# Mutating a nanobody against gamma-hexachlorocyclohexane dehydrochlorinase

Gamma-hexachlorocyclohexane dehydrochlorinase is a bacterial enzyme that begins the breakdown of the insecticide lindane.

Target sequence: MSDLDRLASRAAIQDLYSDKLIAVDKRQEGRLASIWWDDAEWTIEGIGTYKGPEGALDLANNVLWPMFHECIHYGTNLRLEFVSADKVNGIGDVLLLGNLVEGNQSILIAAVFTDEYERRDGVWKFSKRNACTNYFTPLAGIHFAPPGIHFAPSGA

Starting nanobody: EVQLVESGGGLVQPGRSLTLSCAASGFTDNVLLQGWYRQAPGKQRELVAAIVGEVERYIDSVRGRFTISRDNAKNSIYLQMNSLRPEDTALYYCARLEPDLGRGRFYFYWGQGTQVTVSS

Computed backbone of the complex, before any changes:
Amino acid sequence: MSDLDRLASRAAIQDLYSDKLIAVDKRQEGRLASIWWDDAEWTIEGIGTYKGPEGALDLANNVLWPMFHECIHYGTNLRLEFVSADKVNGIGDVLLLGNLVEGNQSILIAAVFTDEYERRDGVWKFSKRNACTNYFTPLAGIHFAPPGIHFAPSGA
Amino acid sequence: EVQLVESGGGLVQPGRSLTLSCAASGFTDNVLLQGWYRQAPGKQRELVAAIVGEVERYIDSVRGRFTISRDNAKNSIYLQMNSLRPEDTALYYCARLEPDLGRGRFYFYWGQGTQVTVSS
């Protein structure tokens, strides 16, 4: 694979990493569904494993979005390893600030994502994501302003 | 030691009703979600109905036919299934999602399941 193809592929994968976080935070079903291959698996340890775009929407609509009033993910430290021209492994960190519906409880989560990405017909998508929580703690003394406007970029 | 124990499954004819029950023990009061999932042969496990906070949620194929309820005094949830159809045939699981602060994560807890078979 050429150096240009490697650079373009890294950029596309970094966009996927951010798109998953944004789609969950901003409740963008279209974006969330578009980033997974049909046979992809999204696992959140403790919660379960969900398959493909339909599984991702199931996890979001029926577990994640109902649990939170709001959440914001900050993804960072994404490292990528090309296994082949069309397969990449990734590992990255995430910090999540969330406000649970139950008890109106604010929380902090720190987690690690272990990812696999595949290019099929020139398009990169997730083939696997495993989210493993390292830290989970309630936050005290936090006063949330009324919910702000959470705009989706066009095409959501 | 936490436990979810389902009961009430069986073989019924189309158009009939069943009530599933799930008794919970060993859990804290910090429940985030309580619900019913099902798995038909060769298919993935899918949500049927859930209670999150005070809101009941249903998948479209059961809306108007199934009703989830809870009895906090008995630490139990129920699924009233009316107008049963052959496509409702599945293994039905009771599910409960709680934070586990000691392990620093959310956990889904599952019962062993109760079989519902709808056939003529």
């Amino acid at each position: 694979m050429s150096d240009l193809d490697r650079l373009a592929s890294r950029a596309a994968i970094q966009d996927l990493y951010s798109d998953k976080l944004i789609a969950v935070d901003k409740r963008q079903e279209g974006r969330l569904a578009s980033i997974w291959w049909d046979d992809a698996e999204w696992t959140i340890e403790g919660i379960g494993t969900y398959k493909g775009p339909e599984g991702a929407l199931d996890l979001a609509n029926n577990v994640l979005w109902p649990m939170f009033h709001e959440c914001i993910h900050y993804g960072t430290n994404l490292r990528l390893e090309f296994v082949s021209a069309d397969k990449v492994n990734g590992i990255g960190d995430v910090l999540l600030l969330g406000n649970l519906v139950e008890g109106n409880q604010s929380i902090l989560i720190a987690a690690v994502f272990t990812d696999e990405y595949e290019r099929r017909d020139g398009v990169w998508k997730f083939s696997k994501r495993n989210a493993c929580t390292n830290y989970f703690t309630p936050l005290a003394g936090i006063h949330f302003a009324p919910p702000g406007i959470h705009f989706a970029p066009s095409g959501a | 030691e936490v436990q979810l124990v389902e009961s009430g499954g069986g073989l019924v004819q189309p158009g009939r009703s069943l009530t599933l029950s799930c008794a919970a023990s060993g859990f804290t009061d910090n429940v985030l979600l309580q619900g019913w999932y099902r798995q038909a042969p060769g298919k993935q496990r899918e949500l049927v109905a859930a209670i999150v906070g005070e809101v009941e949620r249903y998948i479209d194929s059961v809306r108007g036919r199934f009703t989830i309820s809870r009895d906090n005094a008995k630490n139990s949830i129920y699924l009233q299934m009316n107008s049963l159809r052959p496509e409702d045939t599945a293994l039905y699981y009771c599910a409960r999602l709680e934070p586990d602060l000691g392990r620093g994560r959310f956990y889904f807890y599952w019962g062993q399941g109760t079989q519902v078979t709808v056939s003529s």

The modelled site on the target includes a helical stretch from Asp58 to Met67, the segment around Gly46 and Ile47, residues Leu100 to Glu102, and a strand from Thr133 to Pro138. All structures and binding effects here come from evaluating computer-built complexes, and none is measured.

The 120-residue nanobody starts without a reliable placement on the target. Each round mutates the parent sequence, meaning the best design so far, in its binding loops: CDR1, CDR2 and CDR3.

## Round 1: V52L+R57F+P99V

These mutations replace the binder's Val52 and Arg57 in CDR2 and Pro99 in CDR3, none of which has dependable contacts yet. From the prediction, it seems that the variant binds less strongly than the parent sequence. It too lacks a settled position, so contacts cannot explain the drop.

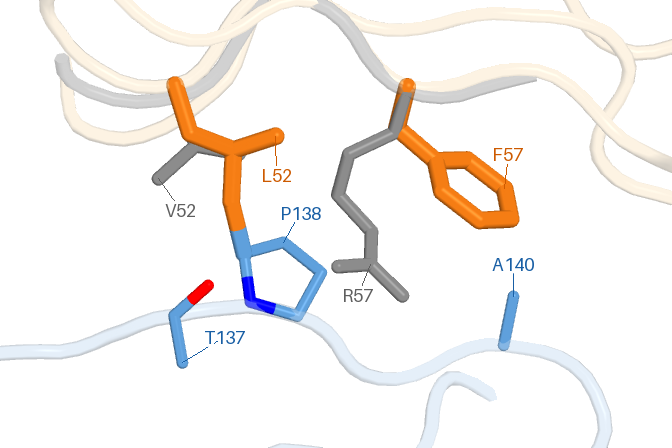
V52L and R57F near target Thr137, Pro138 and Ala140, with the old binder laid onto the new pose, old side chains in gray, new ones in orange and target residues in blue. Each close-up shows one of several predicted models, with close polar atoms joined by dashes; the text follows the consensus of the predictions, so the two can differ.

## Round 2: L101F+Y107N

In CDR3 of the still unplaced binder, Leu101 becomes aromatic and Tyr107 becomes a smaller amide. The binder with L101F+Y107N is a far stronger predicted hit, and it becomes the parent sequence.

A defined complex now appears. Binder Phe101 lies against target Phe136, Thr137 and Pro138, while Asn107 only grazes target Gly46. Aromatic rings pack well against proline and other rings, which may explain the gain, although neither mutation is tested alone.

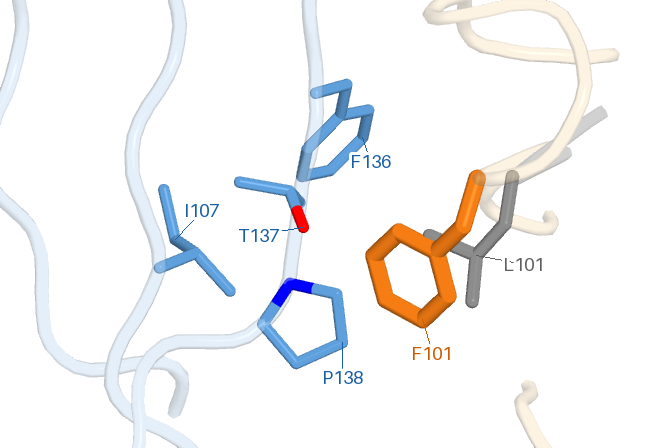
L101F beside target Ile107, Phe136, Thr137 and Pro138.

## Round 3: L33P+F108D

Leu33 in CDR1 rests on target Val63. Phe108 in CDR3 contacts target Ile47 and shares a backbone hydrogen bond with target Gly46. In silico, L33P+F108D should lower affinity sharply.

The variant has no trustworthy placement. Proline may distort the backbone, and aspartate would put a charge beside a nonpolar side chain. Either could be responsible.

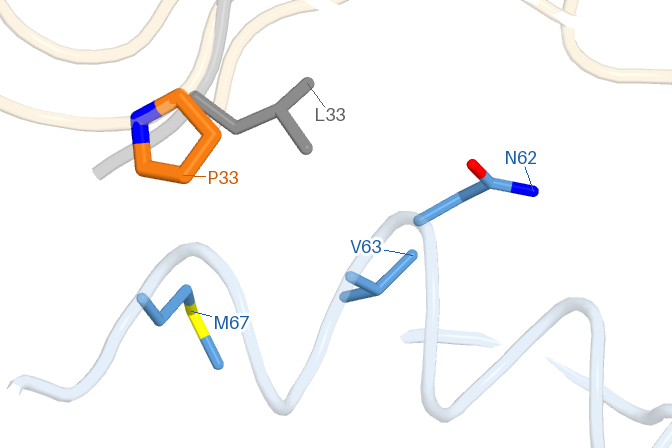
L33P laid onto the earlier design's pose, near target Asn62, Val63 and Met67.

## Round 4: L33D+R105Y+F108I

Binder Leu33 and Phe108 change again, along with CDR3's Arg105, which brushes target Thr133 and Phe136. Engineered into the parent sequence, these mutations greatly loosen predicted binding.

No clear complex remains. Placing aspartate against target Val63 is a plausible cause, since stripping water from a charge is costly, but the other mutations may contribute.

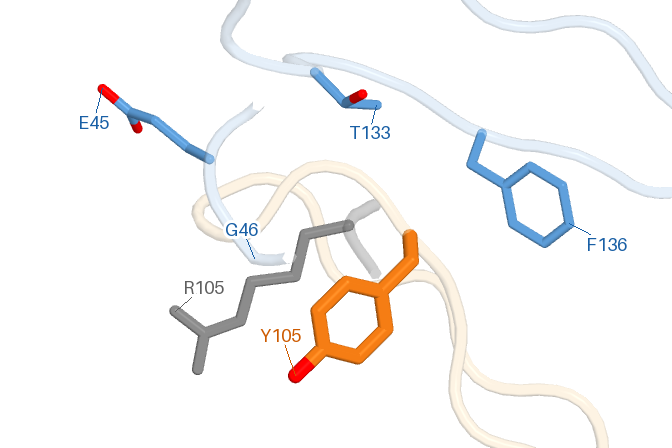
R105Y with target Glu45, Gly46, Thr133 and Phe136.

## Round 5: L32Y+R105M

Leu32 in CDR1 sits against target Met67 and Leu100, while binder Arg105 makes only its glancing contacts. It seems that the modelled L32Y+R105M variant binds far less strongly than the parent sequence.

Its position on the target is uncertain. Tyrosine may be too bulky or polar for the leucine's place, though its effect cannot be separated from the loss of arginine.

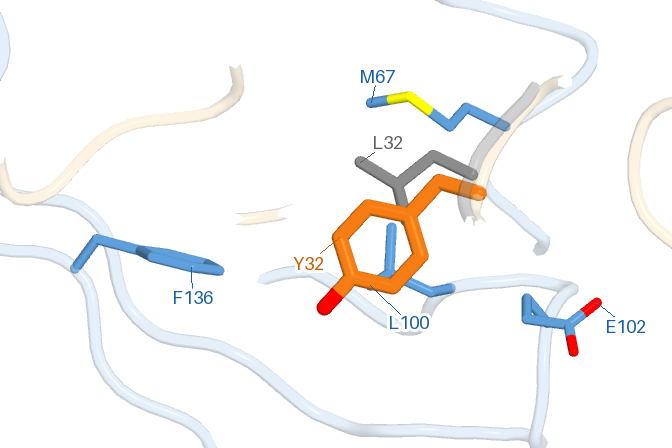
L32Y among target Met67, Leu100, Glu102 and Phe136.

## Round 6: L97V

Leu97 in CDR3 lightly contacts target Gly46, Ile47, Val63 and Met67. The binder with L97V is a weaker computed hit than the parent sequence.

Binder Val97 and Leu33 both now pack against target Met67, but the other light contacts at position 97 disappear. The shorter valine probably spans this patch less well, and leucine stays.

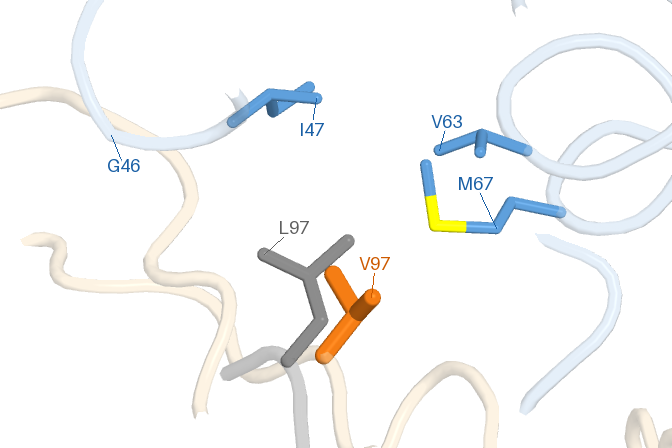
L97V facing target Gly46, Ile47, Val63 and Met67.

## Round 7: R57S

Arg57 in CDR2 hydrogen-bonds to the backbone of target Asn61 and lies against target Pro66. In silico, R57S should lower affinity by a wide margin.

The binder can no longer be placed with confidence. Arginine offers a long stem for packing and a tip that donates hydrogen bonds, and serine is probably too short to do either job here.

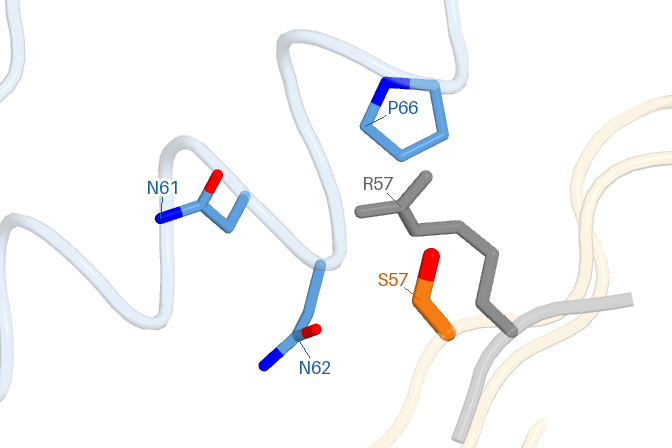
R57S near target Asn61, Asn62 and Pro66.

## Round 8: F106Y

Phe106 in CDR3 nestles among target Ile47, Met67, Ile109 and Phe136. Introduced into the parent sequence, F106Y is predicted to loosen binding severely.

One added hydroxyl leaves the complex unresolved. The surrounding side chains are nonpolar, so that group likely finds neither room nor a hydrogen-bond partner.

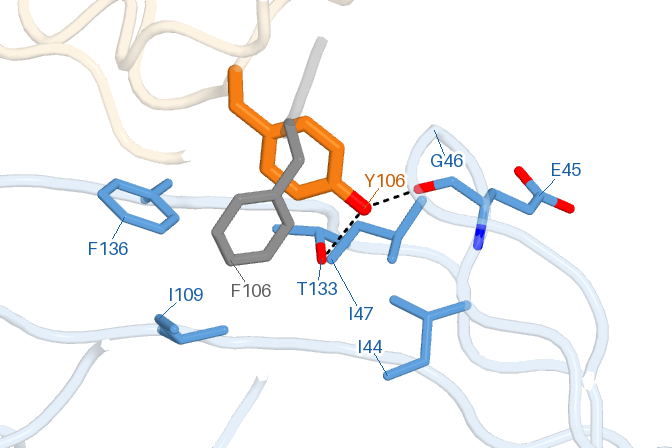
F106Y with target Ile44, Ile47, Ile109, Thr133 and Phe136.

## Round 9: L97W

Binder Leu97, with its light contacts around target Ile47 and Met67, now becomes tryptophan. The variant appears, by computation, to bind much less strongly than the parent sequence.

No dependable arrangement emerges. Together with the valine result, this suggests a space that suits leucine but cannot take a double ring.

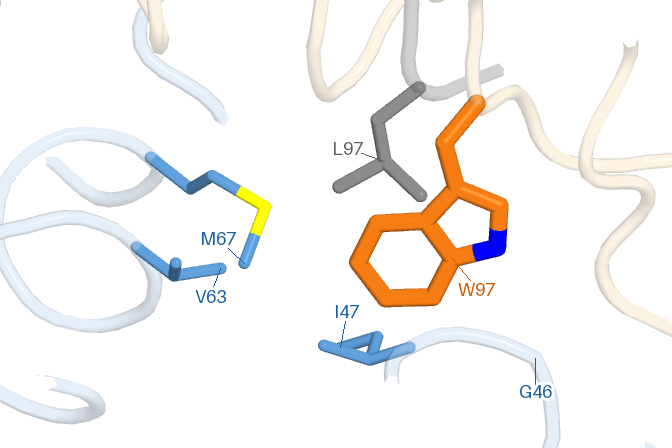
L97W beside target Gly46, Ile47, Val63 and Met67.

## Round 10: L33W+V52A+F108L

Each binding loop changes here. Binder Leu33 touches target Val63, Val52 touches target Pro66, and Phe108 meets target Gly46 and Ile47. The binder with all three mutations is a stronger predicted hit and becomes the parent sequence.

Trp33 spreads across target Val63, Pro66 and Met67 and hydrogen-bonds to the Val63 backbone. Ala52 now contacts target Val101, and Leu108 keeps its predecessor's contacts. Elsewhere, binder Leu32 reaches target Phe136, binder Val55 reaches target Val101, and binder Tyr37 hydrogen-bonds to the backbone of target Asn62. Tryptophan's broad ring and NH donor plausibly suit this helical surface, but the gain belongs to the set.

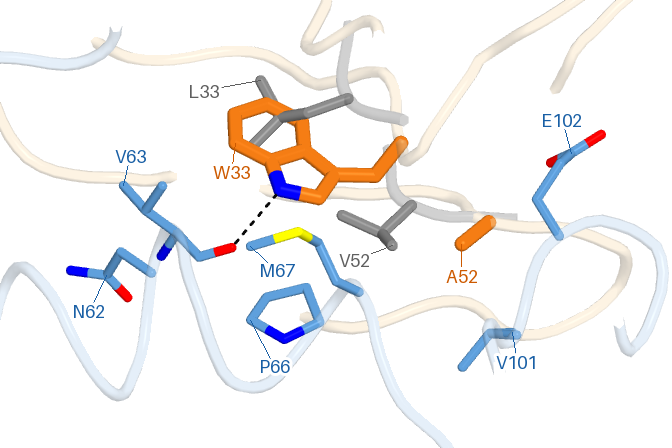
L33W and V52A with target Asn62, Val63, Pro66, Met67, Val101 and Glu102.

## Round 11: L32R

Binder Leu32 now lies against target Met67, Leu100 and Phe136. In silico, L32R should cut affinity steeply.

The modelled binder loses its defined position. The likely problem is a long, charged side chain in a hydrophobic cluster, which nearby target Glu102 apparently cannot offset.

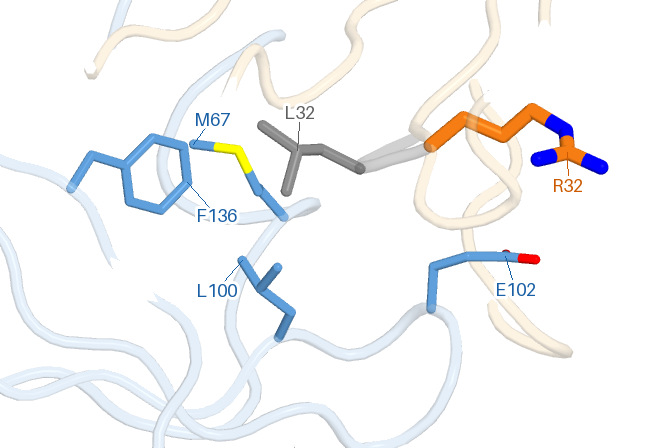
L32R among target Met67, Leu100, Glu102 and Phe136.

## Round 12: F106E

Binder Phe106 is now surrounded by target Ile44, Ile47, Met67, Ile109, Thr133 and Phe136. Built into the parent sequence, F106E drastically loosens computed binding.

There is no convincing complex to inspect. Glutamate removes the ring and adds a charge, and, like tyrosine, it points to a pocket with little tolerance for polar groups.

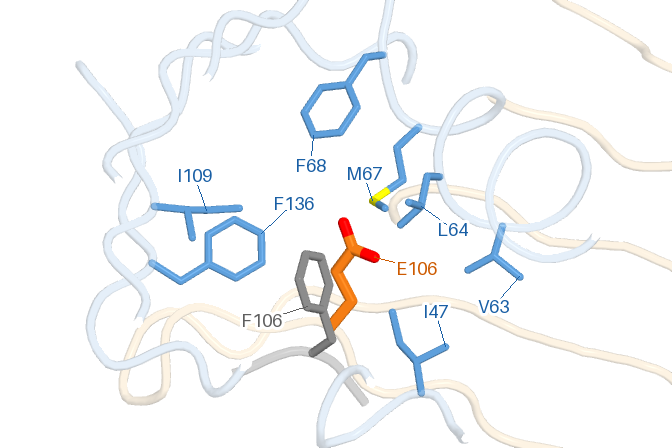
F106E laid onto the earlier design's pose, near target Ile47, Met67, Phe68, Ile109 and Phe136.

## Round 13: V31T

Val31 in CDR1 leans on target Glu102, and threonine swaps one of its methyl groups for a hydroxyl. It seems from the model that V31T binds less strongly than the parent sequence.

Thr31 keeps the contact but adds no hydrogen bond to the glutamate. Its hydroxyl may give up water without compensation.

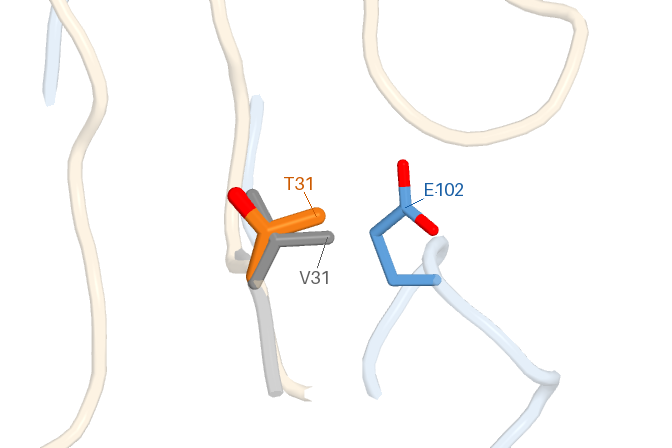
V31T next to target Glu102.

## Round 14: L97D

In the current parent sequence, binder Leu97 packs against target Ile47 and Met67. The binder with L97D is a far weaker predicted hit.

Its placement becomes unreliable. Aspartate branches much as leucine does, so the likely fault is its charge between nonpolar neighbours.

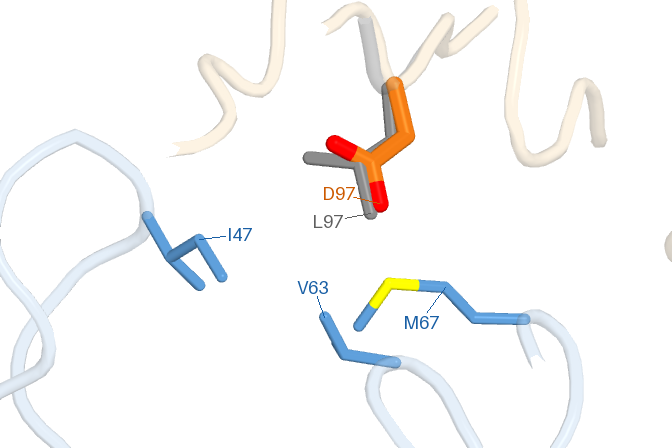
L97D laid onto the earlier design's pose, with target Ile47, Val63 and Met67.

## Round 15: V31H

Binder Val31, still against target Glu102, becomes histidine. In silico, V31H should lower affinity for the target.

His31 keeps the packing and adds a hydrogen bond to that glutamate, so the contacts alone do not explain the loss. Both polar replacements fall short of valine, perhaps because partly burying a polar group costs more than it returns here.

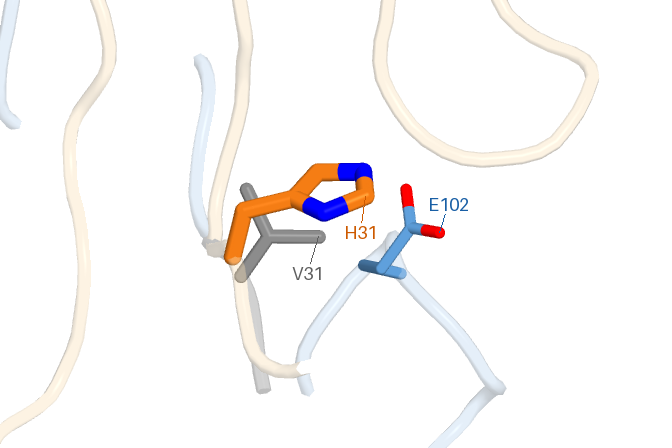
V31H next to target Glu102.

## Round 16: L108K

Leu108 in CDR3 touches target Ile47 and pairs its backbone with target Gly46. Engineered into the parent sequence, L108K tightens predicted binding and is carried forward.

Lys108 retains both interactions and adds a hydrogen bond to the backbone of target Ile47. Lysine probably fits because its carbon chain can pack while its amine donates a bond. The interface also shifts: binder Ala52 and Val55 meet target Pro66 as Trp33 leaves it, Trp33 moves its hydrogen bond from target Val63 to the Asn62 backbone, and binder Tyr37 loses its bond there.

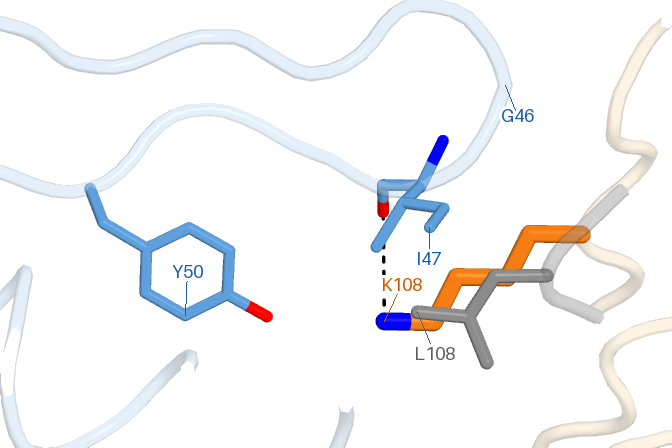
L108K with target Gly46, Ile47 and Tyr50.

## The design with L33W+V52A+L101F+Y107N+F108K

The best design overall combines the mutations from rounds 2, 10 and 16. It has a confidently modelled interface and is predicted to bind far more strongly than the starting nanobody.

Final sequence: EVQLVESGGGLVQPGRSLTLSCAASGFTDNVLWQGWYRQAPGKQRELVAAIAGEVERYIDSVRGRFTISRDNAKNSIYLQMNSLRPEDTALYYCARLEPDFGRGRFNKYWGQGTQVTVSS

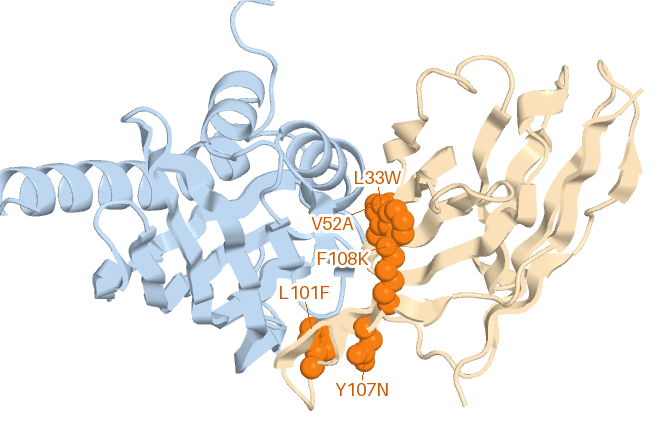
The whole final complex, with the target in pale blue, the binder in pale orange and side chains that differ from the start as orange spheres.

## What this target wants from a binder

The predictions favor a hydrophobic core with closely matched shapes. Binder Phe106 sits among target Ile44, Ile47, Ile109 and Phe136, binder Leu97 bridges target Ile47 and Met67, and binder Leu32 covers target Met67, Leu100 and Phe136. Aromatic binder residues extend this core, with Phe101 by target Pro138 and Trp33 on target Val63 and Met67, although both arrive alongside other mutations.

Around the core, the models favor long side chains that both pack and donate hydrogen bonds to the target's backbone, as binder Arg57 does at target Asn61 and binder Lys108 at target Ile47. Target Glu102 forms a salt bridge with the binder's framework Arg70, while binder position 31 beside it does better with valine than with threonine or histidine.

The changes to avoid in the binder are arginine at 32, acidic residues at 97 or 106, a hydroxyl on Phe106, a smaller or much larger residue at 97, and shortening Arg57 to serine.